How does a protein grip a surface that mixes charged side chains with greasy ones? The site considered here, on a bacterial HIT domain-containing protein, is made mostly of loops, with acidic residues, arginines and histidines lying among nonpolar groups. Covering nonpolar surface is generally favorable, but a polar group that loses its water needs a new partner.

The target sequence is: MTRAADCPLCESDGGVVVWRNAALRVVLPDEPDYPGFCRVIWEDHVAELSDLDAPSRGQLFDAIVVVERVLRAHLACDKVNVASLGNMVAHQHWHVIPRFRDDAHFPQSVWSARQREVAPDVLTARRARAATVGIALRDALDNAFAPRP

The binder is a 125-residue nanobody, which starts as: QVQLQESGGGLVQPGGSLRLSCAASGFTLGYYSMSWVRQAPGEGREWVSYISAEAGNTYYADSVKGRFTIARDNVKNTLYLLMDSLKSDDTAVYYCARSKSLLGVGVILSTLGVWGQGTQVTVSS

The predicted pose of the binder on its target:
């Protein structure tokens, strides 16, 4: 297991863990503006996507796709953003973000200039819908990554 | 221990300038979205500005856009609010705050998890 000093994703989980195996974890950060915002985080400290071997990259993207599909079905969002930046935290991680056309930043990235204030009742309804997304993610990931006899 | 400590508030005349500082300890400031929030007497807390974690983009409430500048010094682990062209309506306690989550987007008050004690800014003739 590769670990780096001063890496916040080596030193913490990066959110509430909803699913984990030996290779990667799926977490929910506390993002009330973006209910259902997920991260898929590689367990070992690996900086670049090409530093993973082909089976590891395959497993990583399989998890990302499962997360994206669950978010689309569970939240009925308009789009899902899938992004890995890594300039501030190099440890391999992927943001998987449900987007609505009326969310605070649409059509821009969530790290850009705020476009609008989202009505509190809209956010409350989205948070209520997202309250069970962790269960849906765990069930789907368990099924997708189940050991085969 | 995670802490934020504001300083630099004071009494200033309309049209004047102030620079607020927020020293962070117990965490690396650059890994989080950081905000300035103010509370005028008898009012609720009002979001003023933030700087995003991943890209370092800066954003401002309409009431302060063009007059205030948020900045981050990662070497000193300190957040700043540069306030120009101050108005009496800017009179408030100013708080710095950190997003709840690592690399969080931090756009509304409920996304803020660590708060400083505040520094008073008073704008009067």

Residues are numbered sequentially along each chain, without an antibody numbering scheme. All structures here are computed, and every outcome comes from comparing predicted interfaces, with nothing measured. Each mutant is made from the parent, meaning the best design so far, and is judged against it.

Is a mutant carrying Ser101Gln and Val107Asp, both in CDR3, a better binder than the starting design? No, it is predicted to be poorer. In the parent, Ser101 hydrogen-bonds to the target's Glu31, and Val107 rests against the target's His105 and Arg114. The mutant cannot be placed reliably, so its contacts are unknown and neither edit can be singled out.

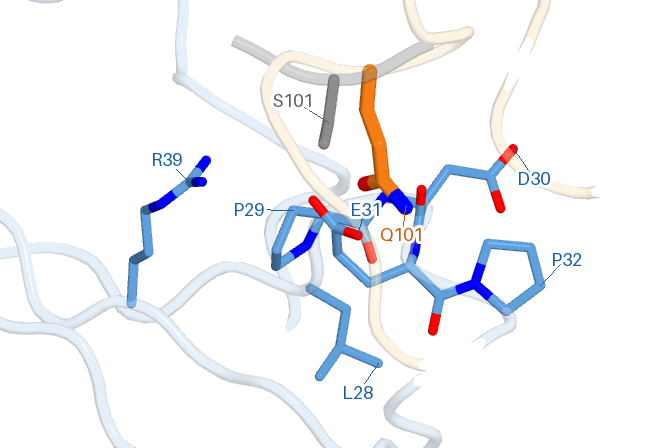
Ser101Gln laid onto the parent's pose near target Asp30, Glu31 and Arg39, with the old side chain gray, the new one orange and target residues blue. Here and below, any dashes link polar atoms that lie close in one sampled model; the description keeps to bonds found in a majority of the models.

How would Val105Phe with Ile108Ala change the interaction? The modelled binding likely stays as it is, and the parent is kept. In its CDR3, Val105 nestles against the target's Tyr34, Val110 and Trp111, while Ile108 touches the target's Asp33. The mutant's placement is uncertain, so contacts cannot explain the tie.

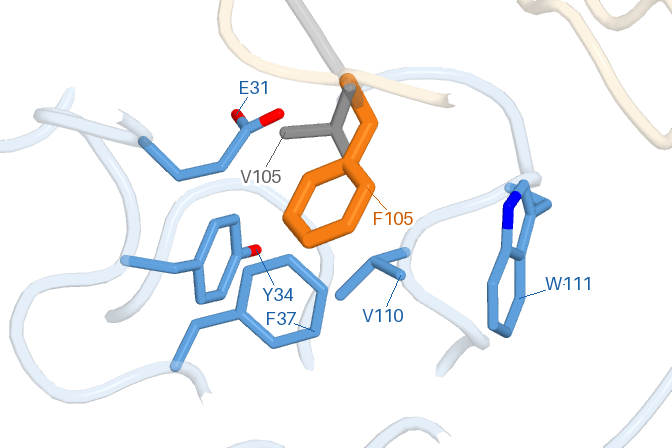
Val105Phe among target Glu31, Tyr34, Phe37, Val110 and Trp111.

Is there any binding penalty from Leu103Phe? Yes, a penalty is predicted. Leu103 in CDR3 lies against the target's Val89 and His93, and its backbone hydrogen-bonds to the target's Arg39. A rigid ring may be too bulky for that space, though there is no dependable model of the mutant complex to confirm it.

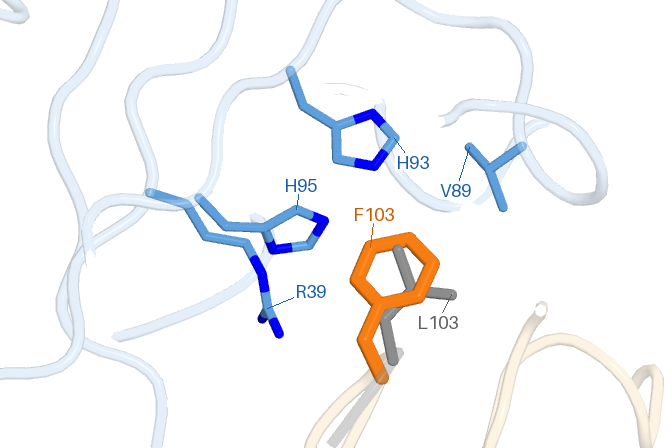
Leu103Phe beside target Arg39, Val89, His93 and His95.

Do Ser52Phe and Ser101His together make a better binder? Yes, the prediction favors this mutant, and it becomes the parent. In CDR2, Ser52 only grazes the target's Trp111, whereas Phe52 lies against both Trp111 and Ser112. In CDR3, position 101 trades its hydrogen bond to the target's Glu31 for packing and a backbone hydrogen bond at the target's Asp30. The binder's Ala55 also comes to touch that tryptophan. Covering its large ring plausibly helps, but the two edits share the credit.

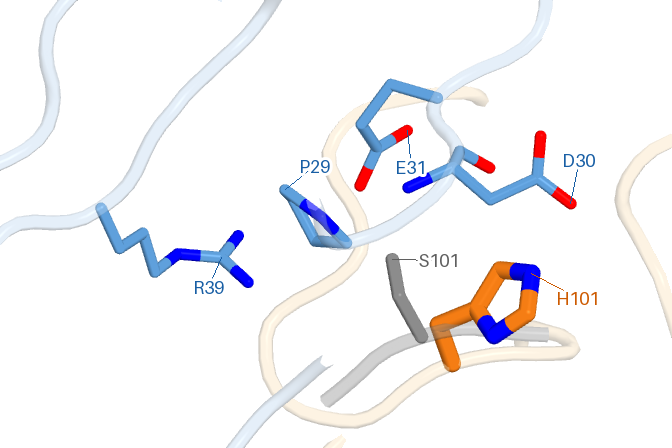
Ser101His near target Pro29, Asp30, Glu31 and Arg39.

What would Gly106Lys do to the interaction? It is predicted to weaken it greatly. Gly106 in CDR3 hydrogen-bonds through its backbone to the target's Glu31, and with lysine there the binder finds no convincing position. A positive charge might seem suited to an acidic loop, but this long side chain may fit poorly so close to it.

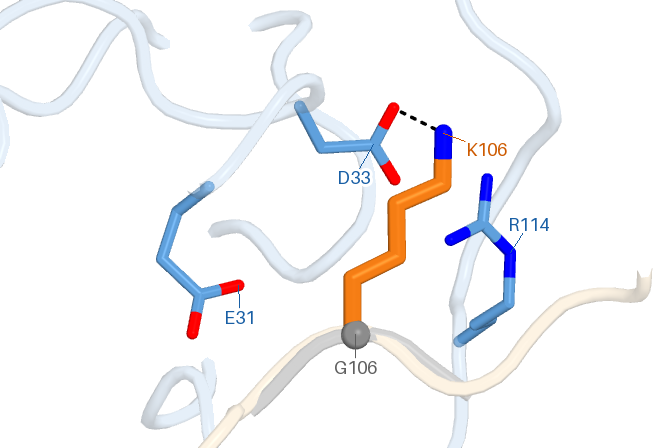
Gly106Lys with target Glu31, Asp33 and Arg114.

Does Gly106Thr carry a binding penalty? No, it brings a predicted bonus and is carried forward. Thr106 keeps glycine's backbone bond to the target's Glu31 and adds another hydrogen bond to that residue. It also packs against the target's Pro32 and Asp33 and bonds to the latter's backbone. A short side chain with a hydroxyl seems to match this loop, enough to outweigh losses elsewhere, including the bond from the binder's His101 to the target's Asp30.

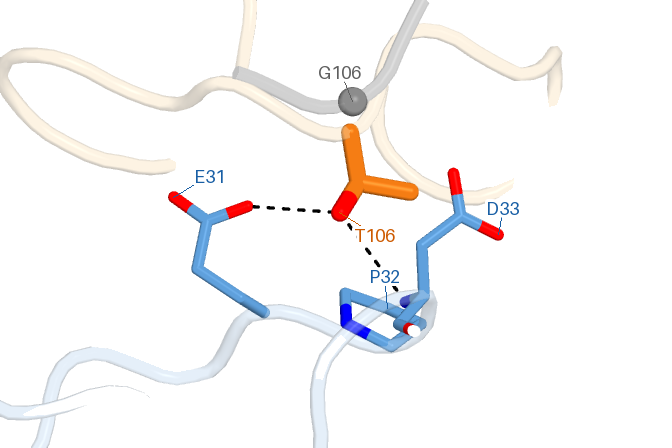
Gly106Thr beside target Glu31, Pro32 and Asp33.

Is the Tyr31Ile mutant a better binder than the parent? No, it is computed to be poorer. Tyr31 in CDR1 covers the target's Pro8, Met88 and Val89 and hydrogen-bonds to the backbone of its Asp6. Isoleucine loses both that bond and the methionine contact, which suggests that it cannot span the patch.

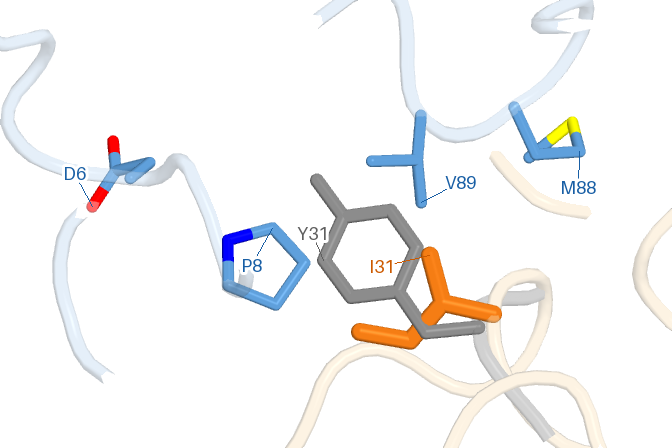
Tyr31Ile with target Asp6, Pro8, Met88 and Val89.

How would Ile108Arg change the interaction? It is expected to strengthen it, and the edit joins the parent. Ile108 in CDR3, by now resting on the target's Arg114, gives way to an arginine that forms salt bridges with the target's Asp33 and Glu117. The backbone of the binder's Val107 also gains a hydrogen bond to target Arg114. These gains apparently outweigh the cost of bringing two arginines close together.

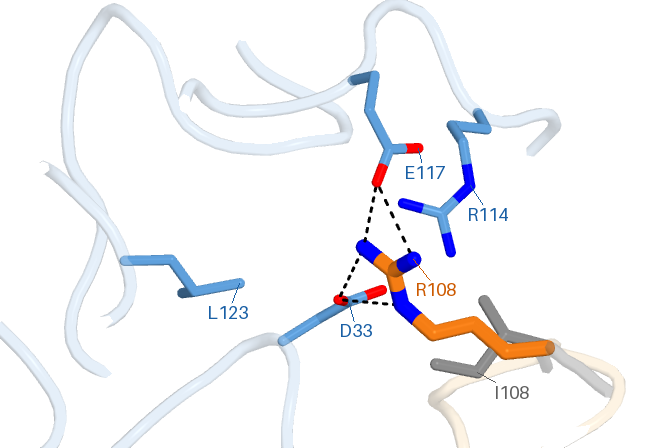
Ile108Arg among target Asp33, Arg114, Glu117 and Leu123.

Is there any penalty from combining Val105Ile and Thr106Lys? Yes, the predicted penalty is large. Ile105 retains valine's contacts and adds the target's Tyr34. Lys106 forms a salt bridge with the target's Asp33, but gives up threonine's hydrogen bonds and its contact with target Pro32. Given the earlier Gly106Lys result, lysine is the likelier cause, although this pair does not isolate it.

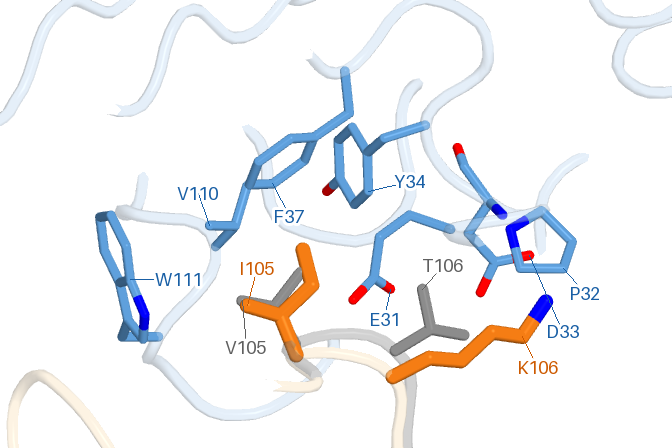
Val105Ile and Thr106Lys near target Glu31, Pro32, Asp33, Tyr34 and Trp111.

Does Arg108Tyr give a better binder? No, it gives a poorer one in the prediction. Tyrosine touches the target's Asp33 and Arg114 and hydrogen-bonds to the aspartate, but the salt bridges disappear, as does the backbone bond from the binder's Val107. The neutral ring's contacts seem an incomplete replacement.

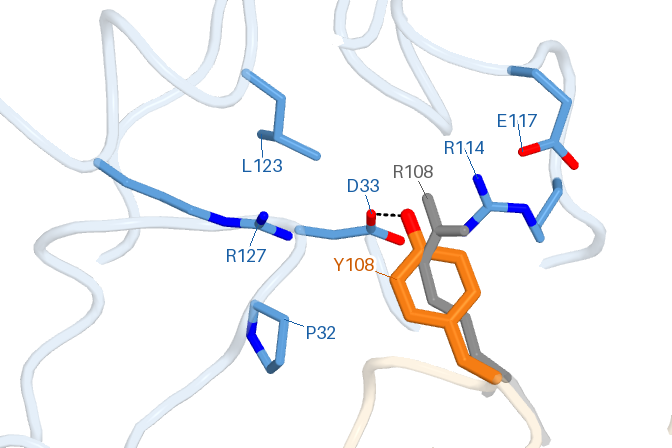
Arg108Tyr with target Pro32, Asp33, Arg114 and Glu117.

How would Tyr31Val affect binding? It would weaken it, according to the model. Like isoleucine, valine touches the target's Pro8 and Val89 but misses its Met88 and Asp6. Being nonpolar is apparently not enough at this CDR1 position.

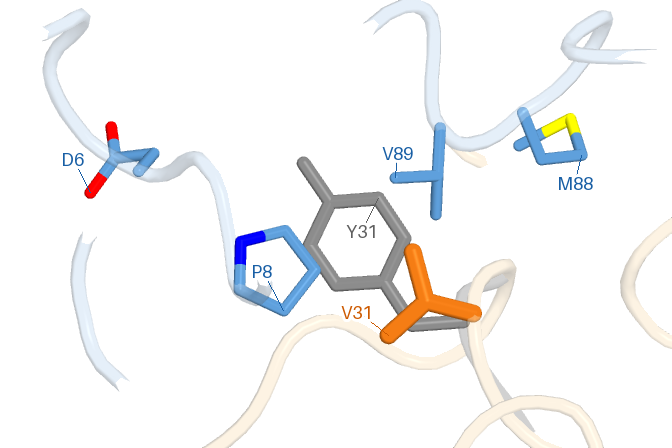
Tyr31Val beside target Asp6, Pro8, Met88 and Val89.

Is there a binding cost to Glu54Gln with Val105Lys? Yes, a heavy one is predicted, and the mutant has no trustworthy bound arrangement. The parent's Glu54, in CDR2, hydrogen-bonds to the target's His93 and His95, while its Val105 sits against the target's Phe37, Val110 and Trp111. An amide could upset the histidine bonds, and lysine would bring charge into a greasy pocket. Either or both could be responsible.

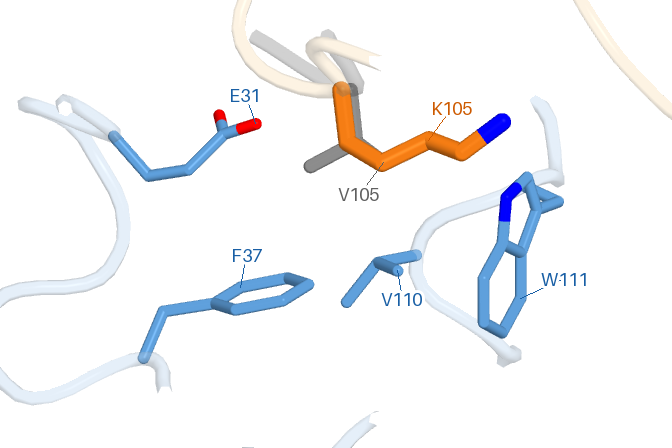
Val105Lys among target Glu31, Phe37, Val110 and Trp111.

Is the Gly30Ser mutant a better binder? No, the two are predicted to be on par, so glycine stays. Serine in CDR1 rests against the target's Met88, which glycine scarcely reaches, while the binder's Glu54 loses its bond to the target's His95. These changes may cancel, or both may matter little.

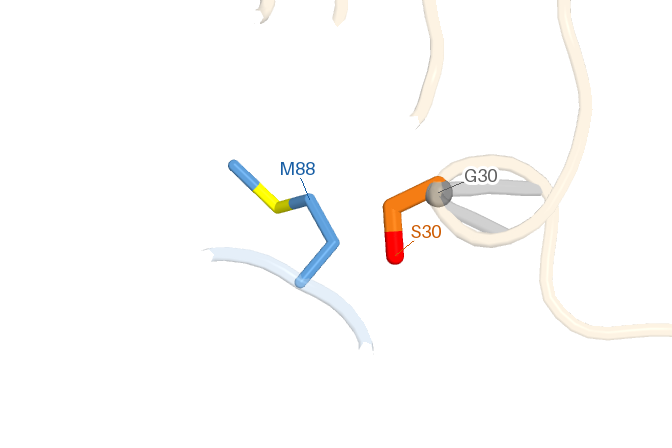
Gly30Ser next to target Met88.

How would Tyr31Phe change the interaction? It likely leaves the predicted binding unchanged, and the parent keeps tyrosine. Phenylalanine cannot hydrogen-bond to the target's Asp6, yet it still covers the target's Pro8, Met88 and Val89. Since only the hydroxyl is removed, the ring appears to be the part that counts.

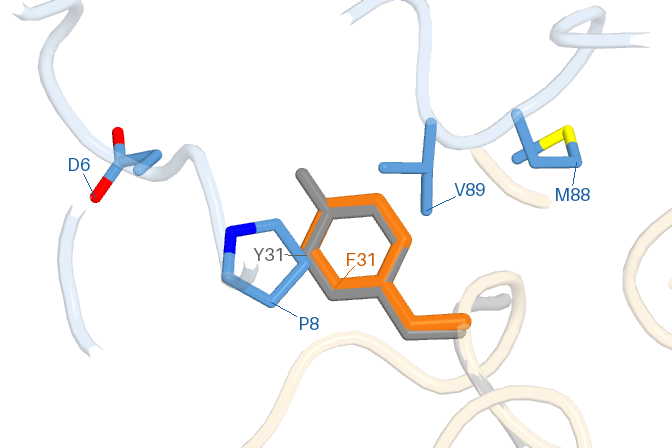
Tyr31Phe with target Asp6, Pro8, Met88 and Val89.

Does Val105Thr bring any penalty? Yes, the computed binding is weaker. Threonine has nearly valine's shape and adds a hydrogen bond to the target's Glu31, but it stops packing against that residue and the target's Phe37. The pocket seems to value a methyl group above an extra polar bond.

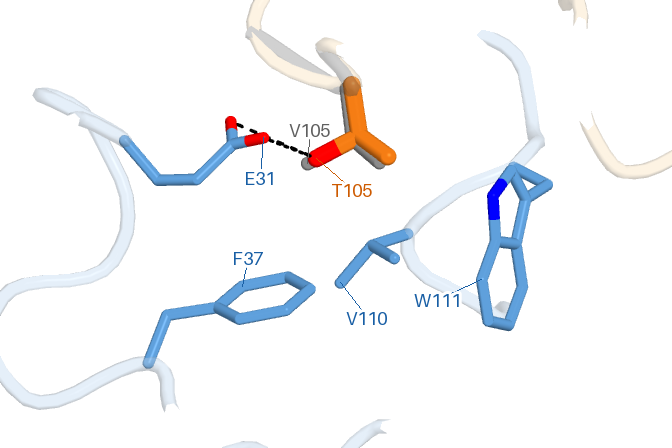
Val105Thr near target Glu31, Phe37, Val110 and Trp111.

Do Tyr59Leu and Arg108Gly make a better binder? No, the mutant is modelled as level with the parent, which stays. Leu59 in CDR2 keeps tyrosine's contacts with the target's Ser112 and Ala113 but loses its bond to the backbone of target Trp111. Gly108 gives up the salt bridges and makes no lasting contact. The contacts do not explain why these losses are tolerated, so the bridges should not be assumed essential.

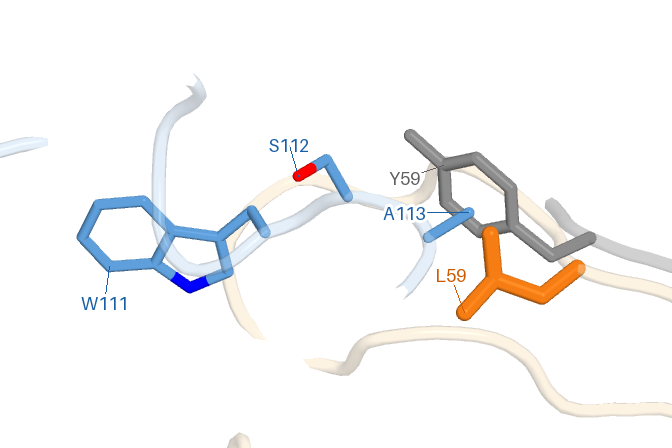
Tyr59Leu beside target Trp111, Ser112 and Ala113.

What would Tyr50Phe with His101Phe do to the interaction? Probably nothing, by the prediction, and neither edit is kept. The parent's Tyr50, in CDR2, and His101, in CDR3, only brush the target. Phe50 makes no consistent contact, and Phe101 leans on the target's Asp30 and Pro32 without evident net benefit. Both positions appear peripheral in this parent.

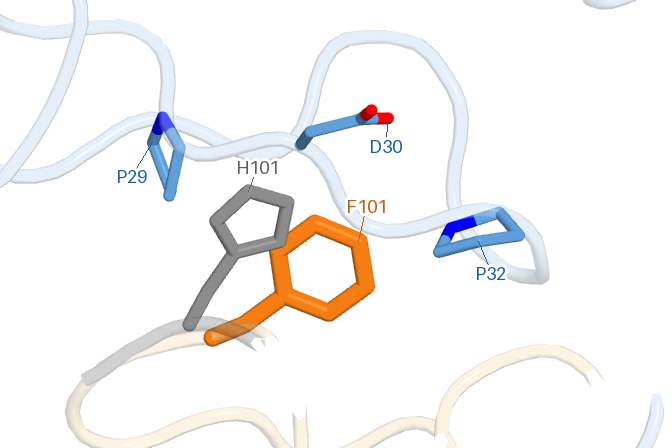
His101Phe near target Pro29, Asp30 and Pro32.

Is there any binding penalty from Tyr31Met? Yes, the model shows one. Methionine retains the target's Pro8 and Val89 but loses its Met88 and Asp6, and a regained contact between the binder's Leu103 and target Val89 does not compensate. A flexible chain seems unable to stand in for a flat ring.

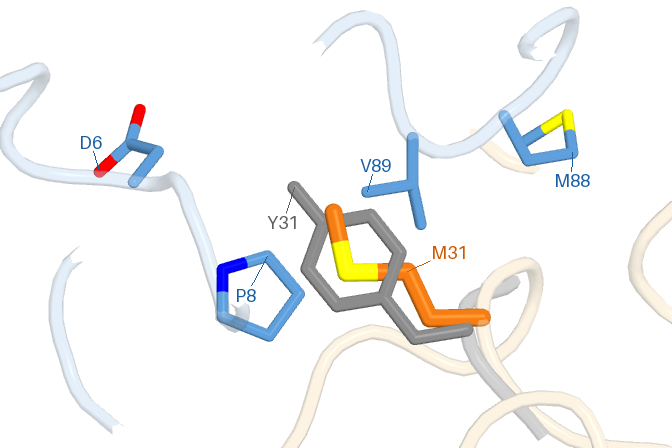
Tyr31Met with target Asp6, Pro8, Met88 and Val89.

The best design overall carries Ser52Phe, Ser101His, Gly106Thr and Ile108Arg. It is predicted to bind far better than the start, with moderate confidence in the modelled interface.

Its sequence is: QVQLQESGGGLVQPGGSLRLSCAASGFTLGYYSMSWVRQAPGEGREWVSYIFAEAGNTYYADSVKGRFTIARDNVKNTLYLLMDSLKSDDTAVYYCARSKHLLGVTVRLSTLGVWGQGTQVTVSS

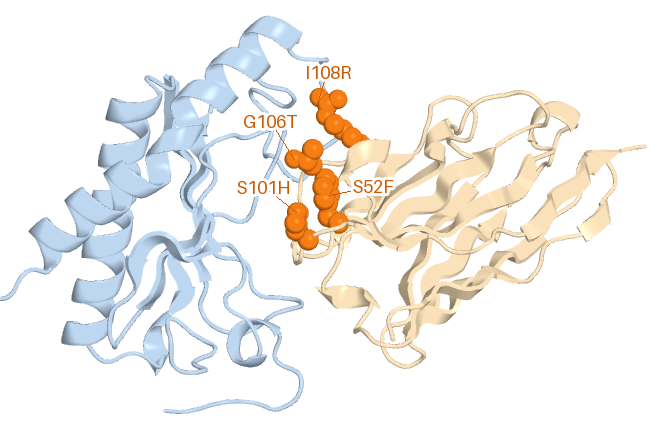
The whole final complex, with the target pale blue, the binder pale orange and the side chains that differ from the start as orange spheres.

What, then, does this target want from a binder? In CDR3, the predictions favor a compact nonpolar side chain at 105, where valine meets the target's Phe37, Val110 and Trp111, and threonine at 106 to hydrogen-bond with the target's loop from Glu31 to Asp33. At 108 they prefer arginine, which reaches the target's Asp33 and Glu117, to isoleucine or tyrosine, although glycine is tolerated alongside Tyr59Leu. The binder's Leu102 and Leu103 supply further packing.

In CDR1, the predictions favor an aromatic ring at 31, either tyrosine or phenylalanine, across the target's Pro8, Met88 and Val89. In CDR2, the favored design covers the target's Trp111 with Phe52, whose benefit is seen only together with the binder's His101, and offers Glu54 to the target's His93 and His95.

The predictions argue against non-aromatic replacements at binder position 31, phenylalanine at 103, polar side chains at 105 and especially lysine at 106. On this surface, a new hydrogen bond or salt bridge is not expected to pay for itself if the edit disturbs the close fit around binder positions 105 and 106.